# Substitutions in a minibinder against a bacterial integration host factor-like protein

The target is a bacterial integration host factor-like helix-two turn-helix domain-containing protein.

Target sequence: MAAVKETASTAPQTPERSRQQRLEALRRANDIRSERARLKERLRKGELAITDVLSDPPPCVHTAKVLDLLLAVPKYGRVKANKVLERCRVSPSKTVNGLTPRQRKELVEVLRG

Starting binder sequence: MEKRILILELEDHQQFGPDVFAYIFKDKKGKEVKGVSGKNIENLTEDKLYLVTFYVLAEENGTIYADLTYGSVILINQ

This is the structural model for those sequences.
């Protein structure tokens, strides 16, 4: 089979194509924001453990900051949340998917205690 | 595309991909401006006021959908 399979464009996106992708991303953001808000409410109510979220993150929090999820849990104010992150050597700006396997393991261990 | 400049309060920001960063701003009347940028806009703090320059992608049901990629977000000190 000598057919050339056209790959997705590798050229830089044009301003118009990028604009359409951004508008689509914003529309998806409304759905993800709603899912994230519901997840944060479950964390607040104790219906969902932060350790479960960090161990197996649903898509709606993949690019969320770990700090923001910690602050949804009632026992963690900003001081306590930052101390947890400092102990685990995790930046306050680190996203859930940005955690290394070691950071994820350490965070889960600290938060279970 | 229509360019606008507004004073807006940052309510939320999140990332959807390596070059897709989304922001929720509100004006004093509670009107939402939902923005997107191809680059992370550094040093933003929620609940702070910004002078925001953006291009309108769409306007629906009182919400403005904005492209921030070629605009600006400047902190207004209180």
């Amino acid at each position: 089979m000598a057919a050339v399979k056209e790959t997705a464009s590798t050229a830089p996106q044009t301003p118009e194509r990028s604009r359409q992708q951004r508008l689509e991303a914003l529309r998806r953001a409304n759905d993800i924001r709603s899912e994230r808000a519901r997840l944060k409410e479950r964390l607040r109510k104790g219906e969902l453990a932060i350790t479960d979220v960090l161990s197996d993150p649903p898509p709606c929090v993949h690019t969320a900051k770990v700090l923001d999820l910690l602050l949804a849990v009632p026992k963690y104010g900003r001081v306590k949340a930052n101390k947890v992150l400092e102990r685990c050597r995790v930046s306050p700006s680190k996203t859930v998917n940005g955690l290394t396997p070691r950071q994820r393991k350490e965070l889960v261990e600290v938060l279970r205690g | 595309m229509e360019k606008r400049i507004l004073i807006l309060e940052l309510e939320d920001h999140q990332q959807f991909g390596p070059d897709v960063f989304a922001y929720i701003f509100k004006d004093k009347k509670g009107k939402e401006v939902k923005g997107v940028s191809g680059k992370n806009i550094e040093n933003l703090t929620e609940d702070k006021l910004y002078l925001v320059t953006f291009y309108v992608l769409a306007e629906e049901n009182g919400t403005i959908y904005a492209d921030l990629t070629y605009g600006s977000v400047i902190l207004i000190n209180q």

Every structure and binding outcome here comes from a computed prediction, not a measurement.

1. What does V20I do on the binder's second strand? The mutant scores below the starting design, which remains the baseline. Val20 only grazes the target's Ala25, and with isoleucine the binder cannot be placed reliably. There may be little room for an extra carbon here.

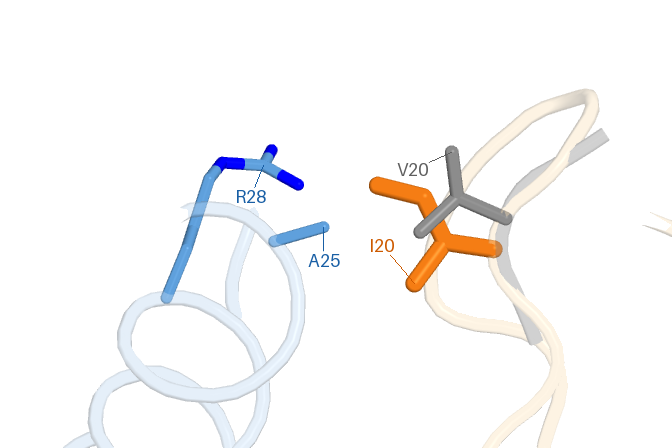
V20I beside target Ala25 and Arg28, with the old side chain gray, the new one orange and the target's residues blue. Here and below, any dashes link polar atoms that lie close in one sampled model; some don't hold up in repeat predictions, and the text doesn't count them.

2. How does G35I fare on the third strand? Predicted affinity decreases. Gly35 makes only glancing contact with target Leu26, and the mutant has no dependable bound structure. A branched side chain where there was none may hold the strand away from the target's helix.

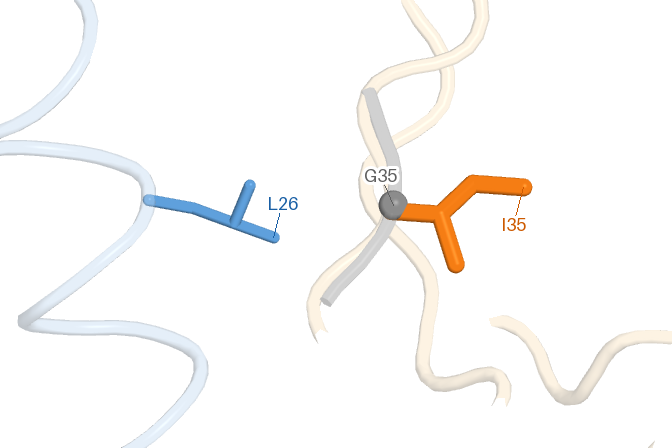
G35I laid onto the earlier design's pose, with target Leu26.

3. What about Y65W, on the fifth strand? The modelled interface improves, and this mutant becomes the baseline. Tyr65 rests on target Leu26 alone, whereas Trp65 also reaches Leu23, Arg27 and Asn30. Covering more of the helix with a broader ring seems to outweigh the loss of a backbone hydrogen bond from binder Gln15 to target Thr63.

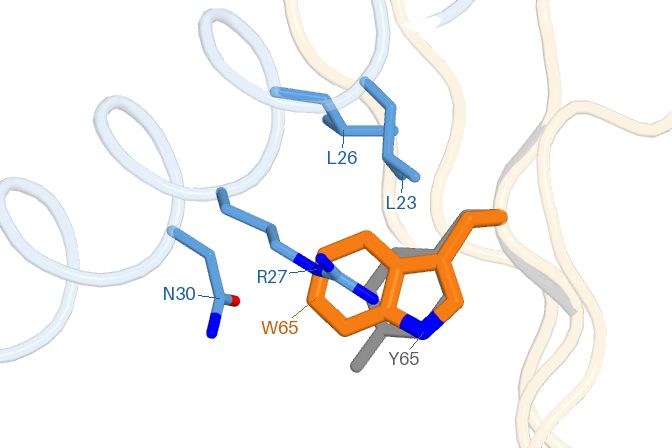
Y65W with target Leu23, Leu26, Arg27 and Asn30, the old binder laid onto the new pose.

4. What happens when F16I on the first strand joins L57E on the fourth? The predicted effect is strongly negative. In the baseline, Phe16 lies against target Ala29, Ile32, Arg33 and Arg36, and Leu57 against target Arg19, Arg22 and Leu23. The mutant yields no trustworthy complex. Disrupted nonpolar packing is a plausible cause, but either substitution could be responsible.

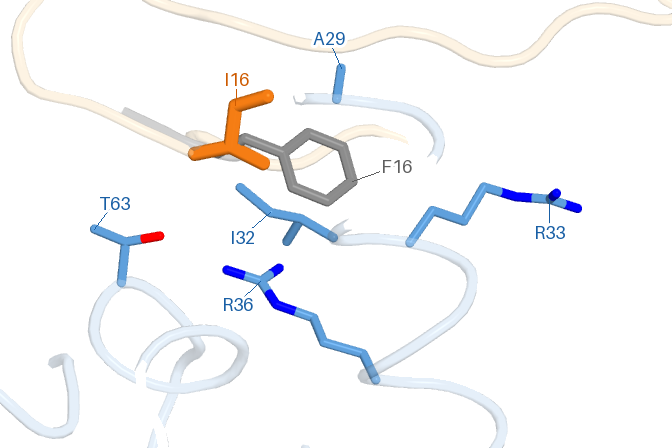
F16I with target Ala29, Ile32, Arg33, Arg36 and Thr63.

5. And M1D together with L57W? The pair scores far below the baseline. Binder Met1 and Leu57 both touch target Arg19, and once they are replaced, no convincing pose emerges. Tryptophan may be too bulky for the leucine's place, or aspartate may lose the methionine's packing.

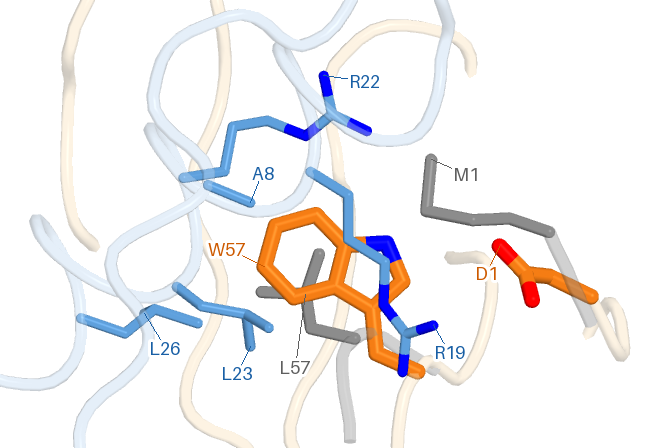
L57W and M1D with target Ala8, Arg19, Arg22, Leu23 and Leu26.

6. What does G38D change, in a binder loop? Predicted affinity increases, so the substitution is carried forward. Gly38 has no stable partner, but Asp38 forms a salt bridge with target Arg22, a charge pairing that probably contributes. Binder Thr69 also gains a hydrogen bond to that arginine, and binder Gln15 recovers its backbone bond to target Thr63.

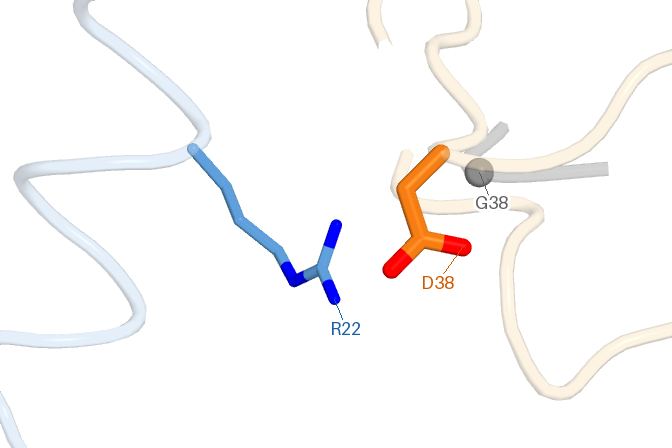
G38D with target Arg22.

7. How do K3T and E60H work together? The predicted effect is neutral, and the baseline stays. Position 3, on the first strand, has no lasting target contact with either side chain. His60, on the fourth, gives up Glu60's salt bridge to target Arg27, and binder Lys34 stops packing against target Asn30. The bridge appears dispensable in this setting.

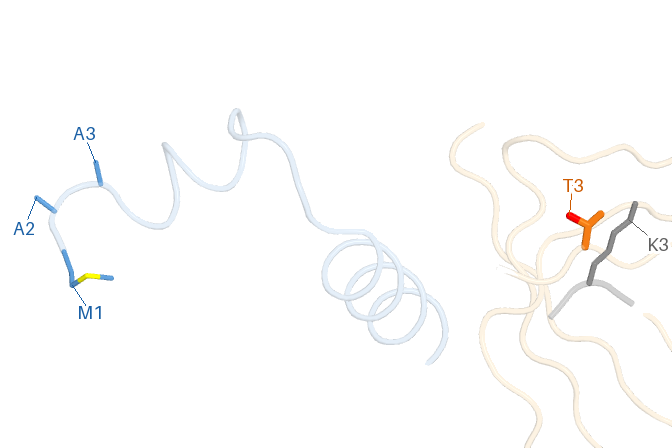
K3T with target Met1, Ala2 and Ala3.

8. What comes of K3G with F16Y? This mutant scores about level with the baseline and is not kept. Binder Tyr16 covers target Ala29, Ile32, Arg33 and Arg36 just as phenylalanine does, while Gly3 stays out of the interface. The added hydroxyl seems to be accommodated without offering anything new.

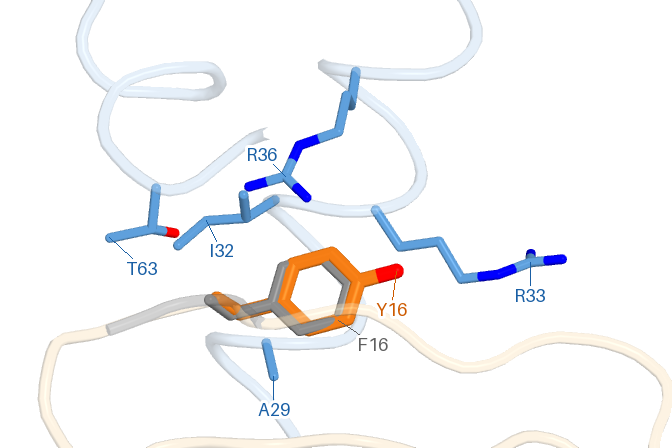
F16Y with target Ala29, Ile32, Arg33, Arg36 and Thr63.

9. Where does K3M with G35R rank? It scores far below the baseline, and its placement on the target is uncertain. Binder Lys3 has no steady contact to lose, so suspicion falls on Arg35, although it is not isolated here. As with G35I, a large side chain may crowd target Leu26.

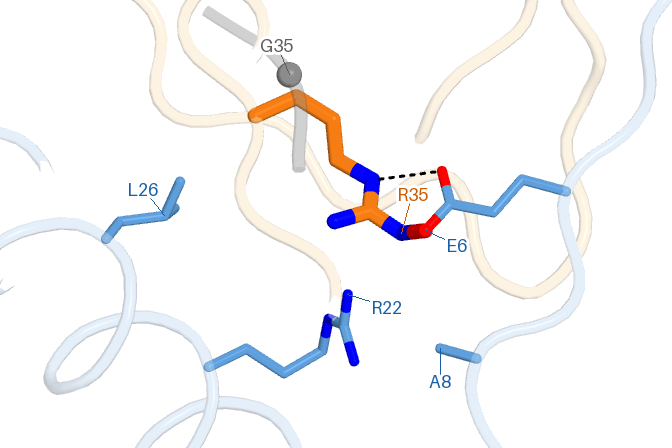
G35R with target Glu6, Ala8, Arg22 and Leu26.

10. What if K3L is paired with F16W? The modelled interface deteriorates sharply. No reliable structure shows what becomes of binder Phe16's packing along the target helix from Ala29 to Arg36. The larger ring is a likelier cause than the change at position 3, but this pair cannot separate them.

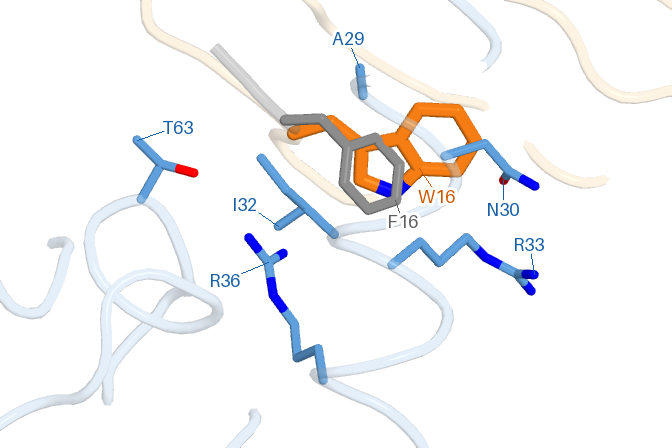
F16W with target Ala29, Asn30, Ile32, Arg33, Arg36 and Thr63.

11. What does F16W do alone? Predicted affinity decreases steeply, again without a credible pose. Tryptophan is therefore enough to account for the previous result. Since tyrosine is tolerated, the fused ring probably exceeds the space beside target Ala29 and Ile32.

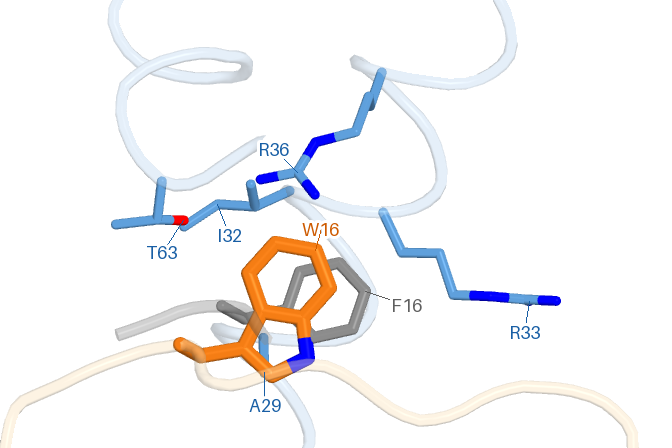
F16W with target Ala29, Ile32, Arg33, Arg36 and Thr63.

12. Does the loop substitution N40E matter? Predicted affinity is essentially unchanged, and the baseline keeps Asn40. The pose shifts, but neither asparagine nor glutamate holds a contact with the target. Extra negative charge seems to offer little without a partner, even against an arginine-rich helix.

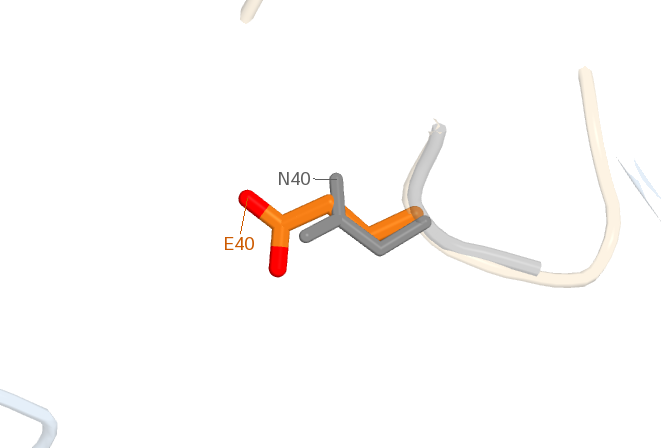
N40E, with the old binder laid onto the new pose and no target residue close enough to draw.

13. What is the effect of Q15K, on the first strand? The predicted effect is negative. Gln15 makes backbone hydrogen bonds to target Arg36 and Thr63, whereas Lys15 merely brushes them. A positive charge near Arg36 may push this stretch of the binder out of position.

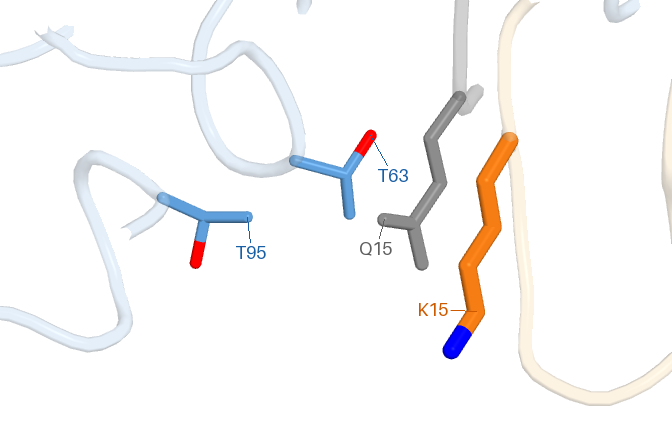
Q15K with target Thr63 and Thr95.

14. How does I24F, on the second strand, fare with D38T? The pair scores above the baseline and replaces it. Ile24 touches target Arg33, and Phe24 extends that packing to Asn30. Thr38 loses the salt bridge to target Arg22, and binder Gln15 loses its bond to target Thr63. The ring's wider coverage may pay for these losses, though neither substitution is tested alone.

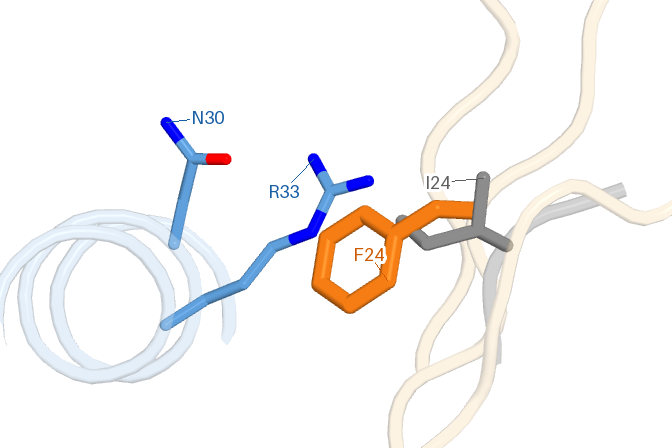
I24F with target Asn30 and Arg33.

15. What does F24E do at the same position? Predicted affinity decreases greatly. Glu24 still touches target Arg33 but forms no salt bridge, and the contact with target Asn30 disappears. This site appears to value a broad nonpolar surface over a complementary charge.

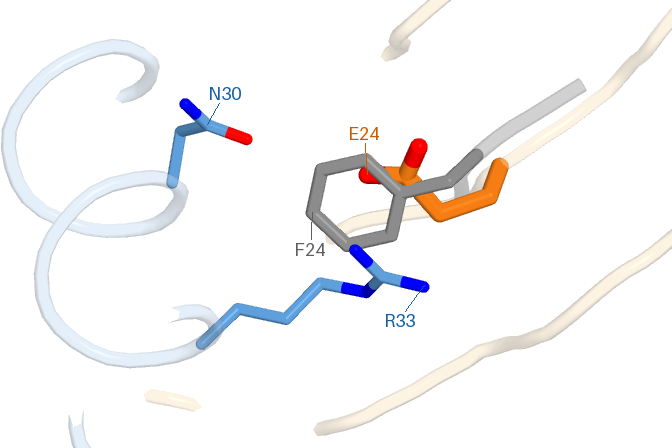
F24E with target Asn30 and Arg33.

16. How about K34V, on the third strand? The modelled interface deteriorates badly. Lys34 packs against target Asn30 and hydrogen bonds to it, despite sitting near the like charge of target Arg33. Val34 touches target Leu26 instead. Losing the Asn30 interactions probably costs more than removing the repulsion saves.

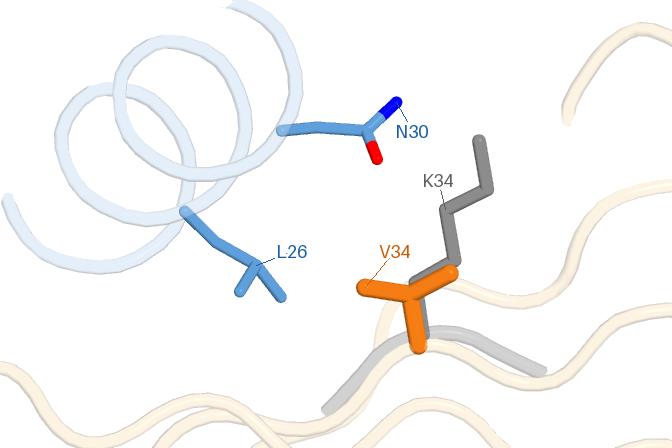
K34V with target Leu26 and Asn30.

17. What follows from Q15T with K34E? The mutant scores much the same as the baseline and is set aside. Thr15 preserves the backbone bond to target Arg36. Glu34 keeps a hydrogen bond to target Asn30, although neither it nor binder Phe24 now packs there. Compared with K34V, this suggests that hydrogen bonding matters more at position 34 than the sign of the charge.

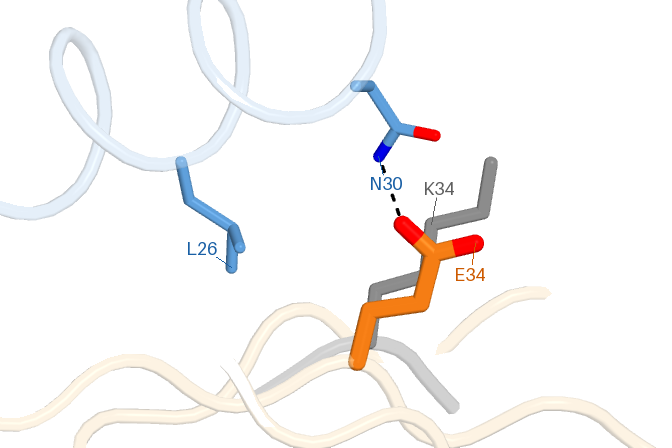
K34E with target Leu26 and Asn30.

18. What happens with F16S plus D67W, on the first and fifth strands? The predicted effect is positive, and both enter the baseline. Of Phe16's contacts, Ser16 retains only target Ala29, while Trp67 packs against target Arg22 without Asp67's salt bridge. Binder Gln14 trades its hydrogen bond to target Arg36 for one to the Ala29 backbone and settles against Arg33, and binder Gln15 regains its bond to target Thr63. Serine may make room for its neighbors, and tryptophan may offer arginine a broad face, but the credit cannot be divided.

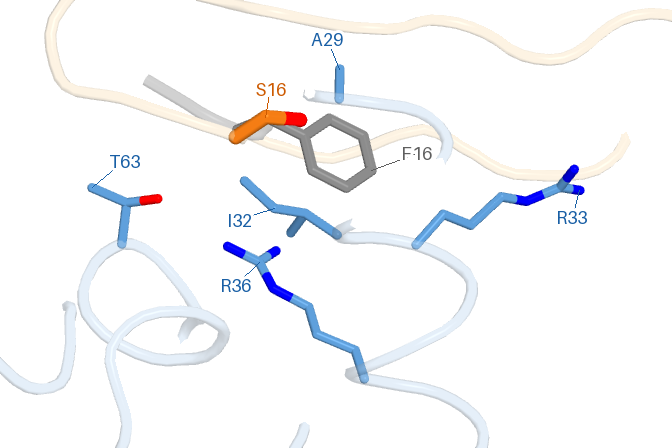
F16S with target Ala29, Ile32, Arg33, Arg36 and Thr63.

19. How does Q14E, on the first strand, combine with A58E, on the fourth? The mutant scores far below the baseline. Glu14 and Glu58 form salt bridges with target Arg36 and Arg19, respectively, and keep the packing on Arg33 and Leu23. However, the hydrogen bond to target Ala29 goes, as do binder Gln15's backbone bonds to target Arg36 and Thr63 and its packing on Thr63. The new charge pairs apparently cannot replace that network.

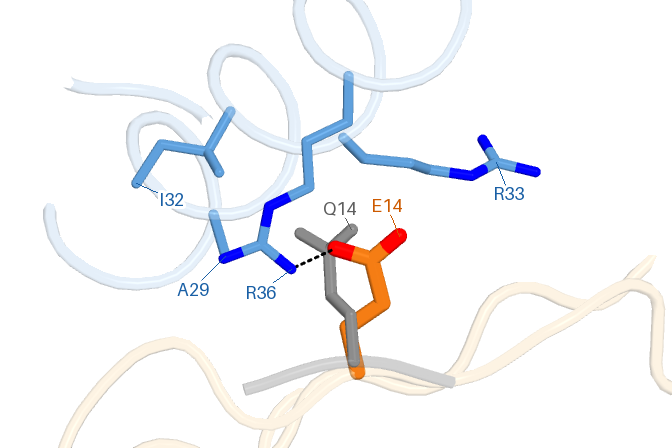
Q14E with target Ala29, Ile32, Arg33 and Arg36.

The best design overall is mutant 18, which carries F16S, I24F, G38T, Y65W and D67W and scores far above the start, with a confidently predicted interface.

Final binder sequence: MEKRILILELEDHQQSGPDVFAYFFKDKKGKEVKGVSTKNIENLTEDKLYLVTFYVLAEENGTIWAWLTYGSVILINQ

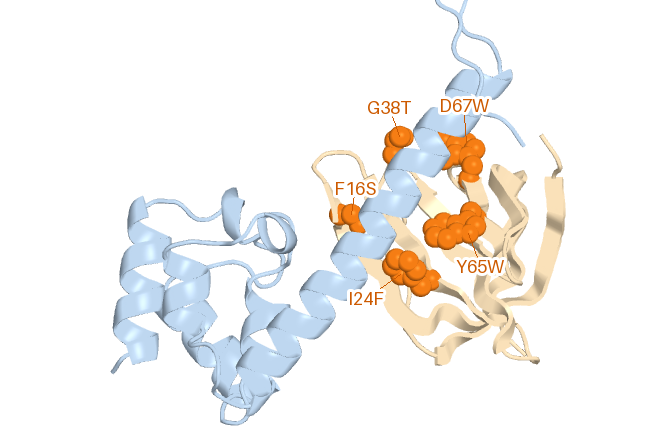
The whole final complex, with the target pale blue, the binder pale orange and side chains that differ from the start as orange spheres.

For this target, the predictions favor broad packing along the helix from Arg19 to Arg36. Binder Trp65 covers target Leu23, Leu26, Arg27 and Asn30, and binder Leu57 lies against target Arg19, Arg22 and Leu23. Aromatic rings at binder positions 24 and 67 meet target Arg33 and Arg22, though each is favored only as part of a pair of substitutions.

They also favor specific hydrogen bonds: binder Gln14 to the backbone of target Ala29, the backbone of an uncharged residue at binder position 15 to target Arg36, and a long polar side chain at binder position 34 to target Asn30. Binder position 16 accepts phenylalanine, tyrosine or, alongside Trp67, serine.

On the binder, the predictions argue against tryptophan at 16, isoleucine at 20, bulk at 35, lysine at 15, glutamate at 24 and valine at 34. Replacing Leu57 and placing glutamates at 14 and 58 also look risky, on evidence from paired substitutions. An acidic residue can help, as Asp38 does, but the target's arginines often seem more useful as packing surfaces and hydrogen bond partners than as charges to be matched.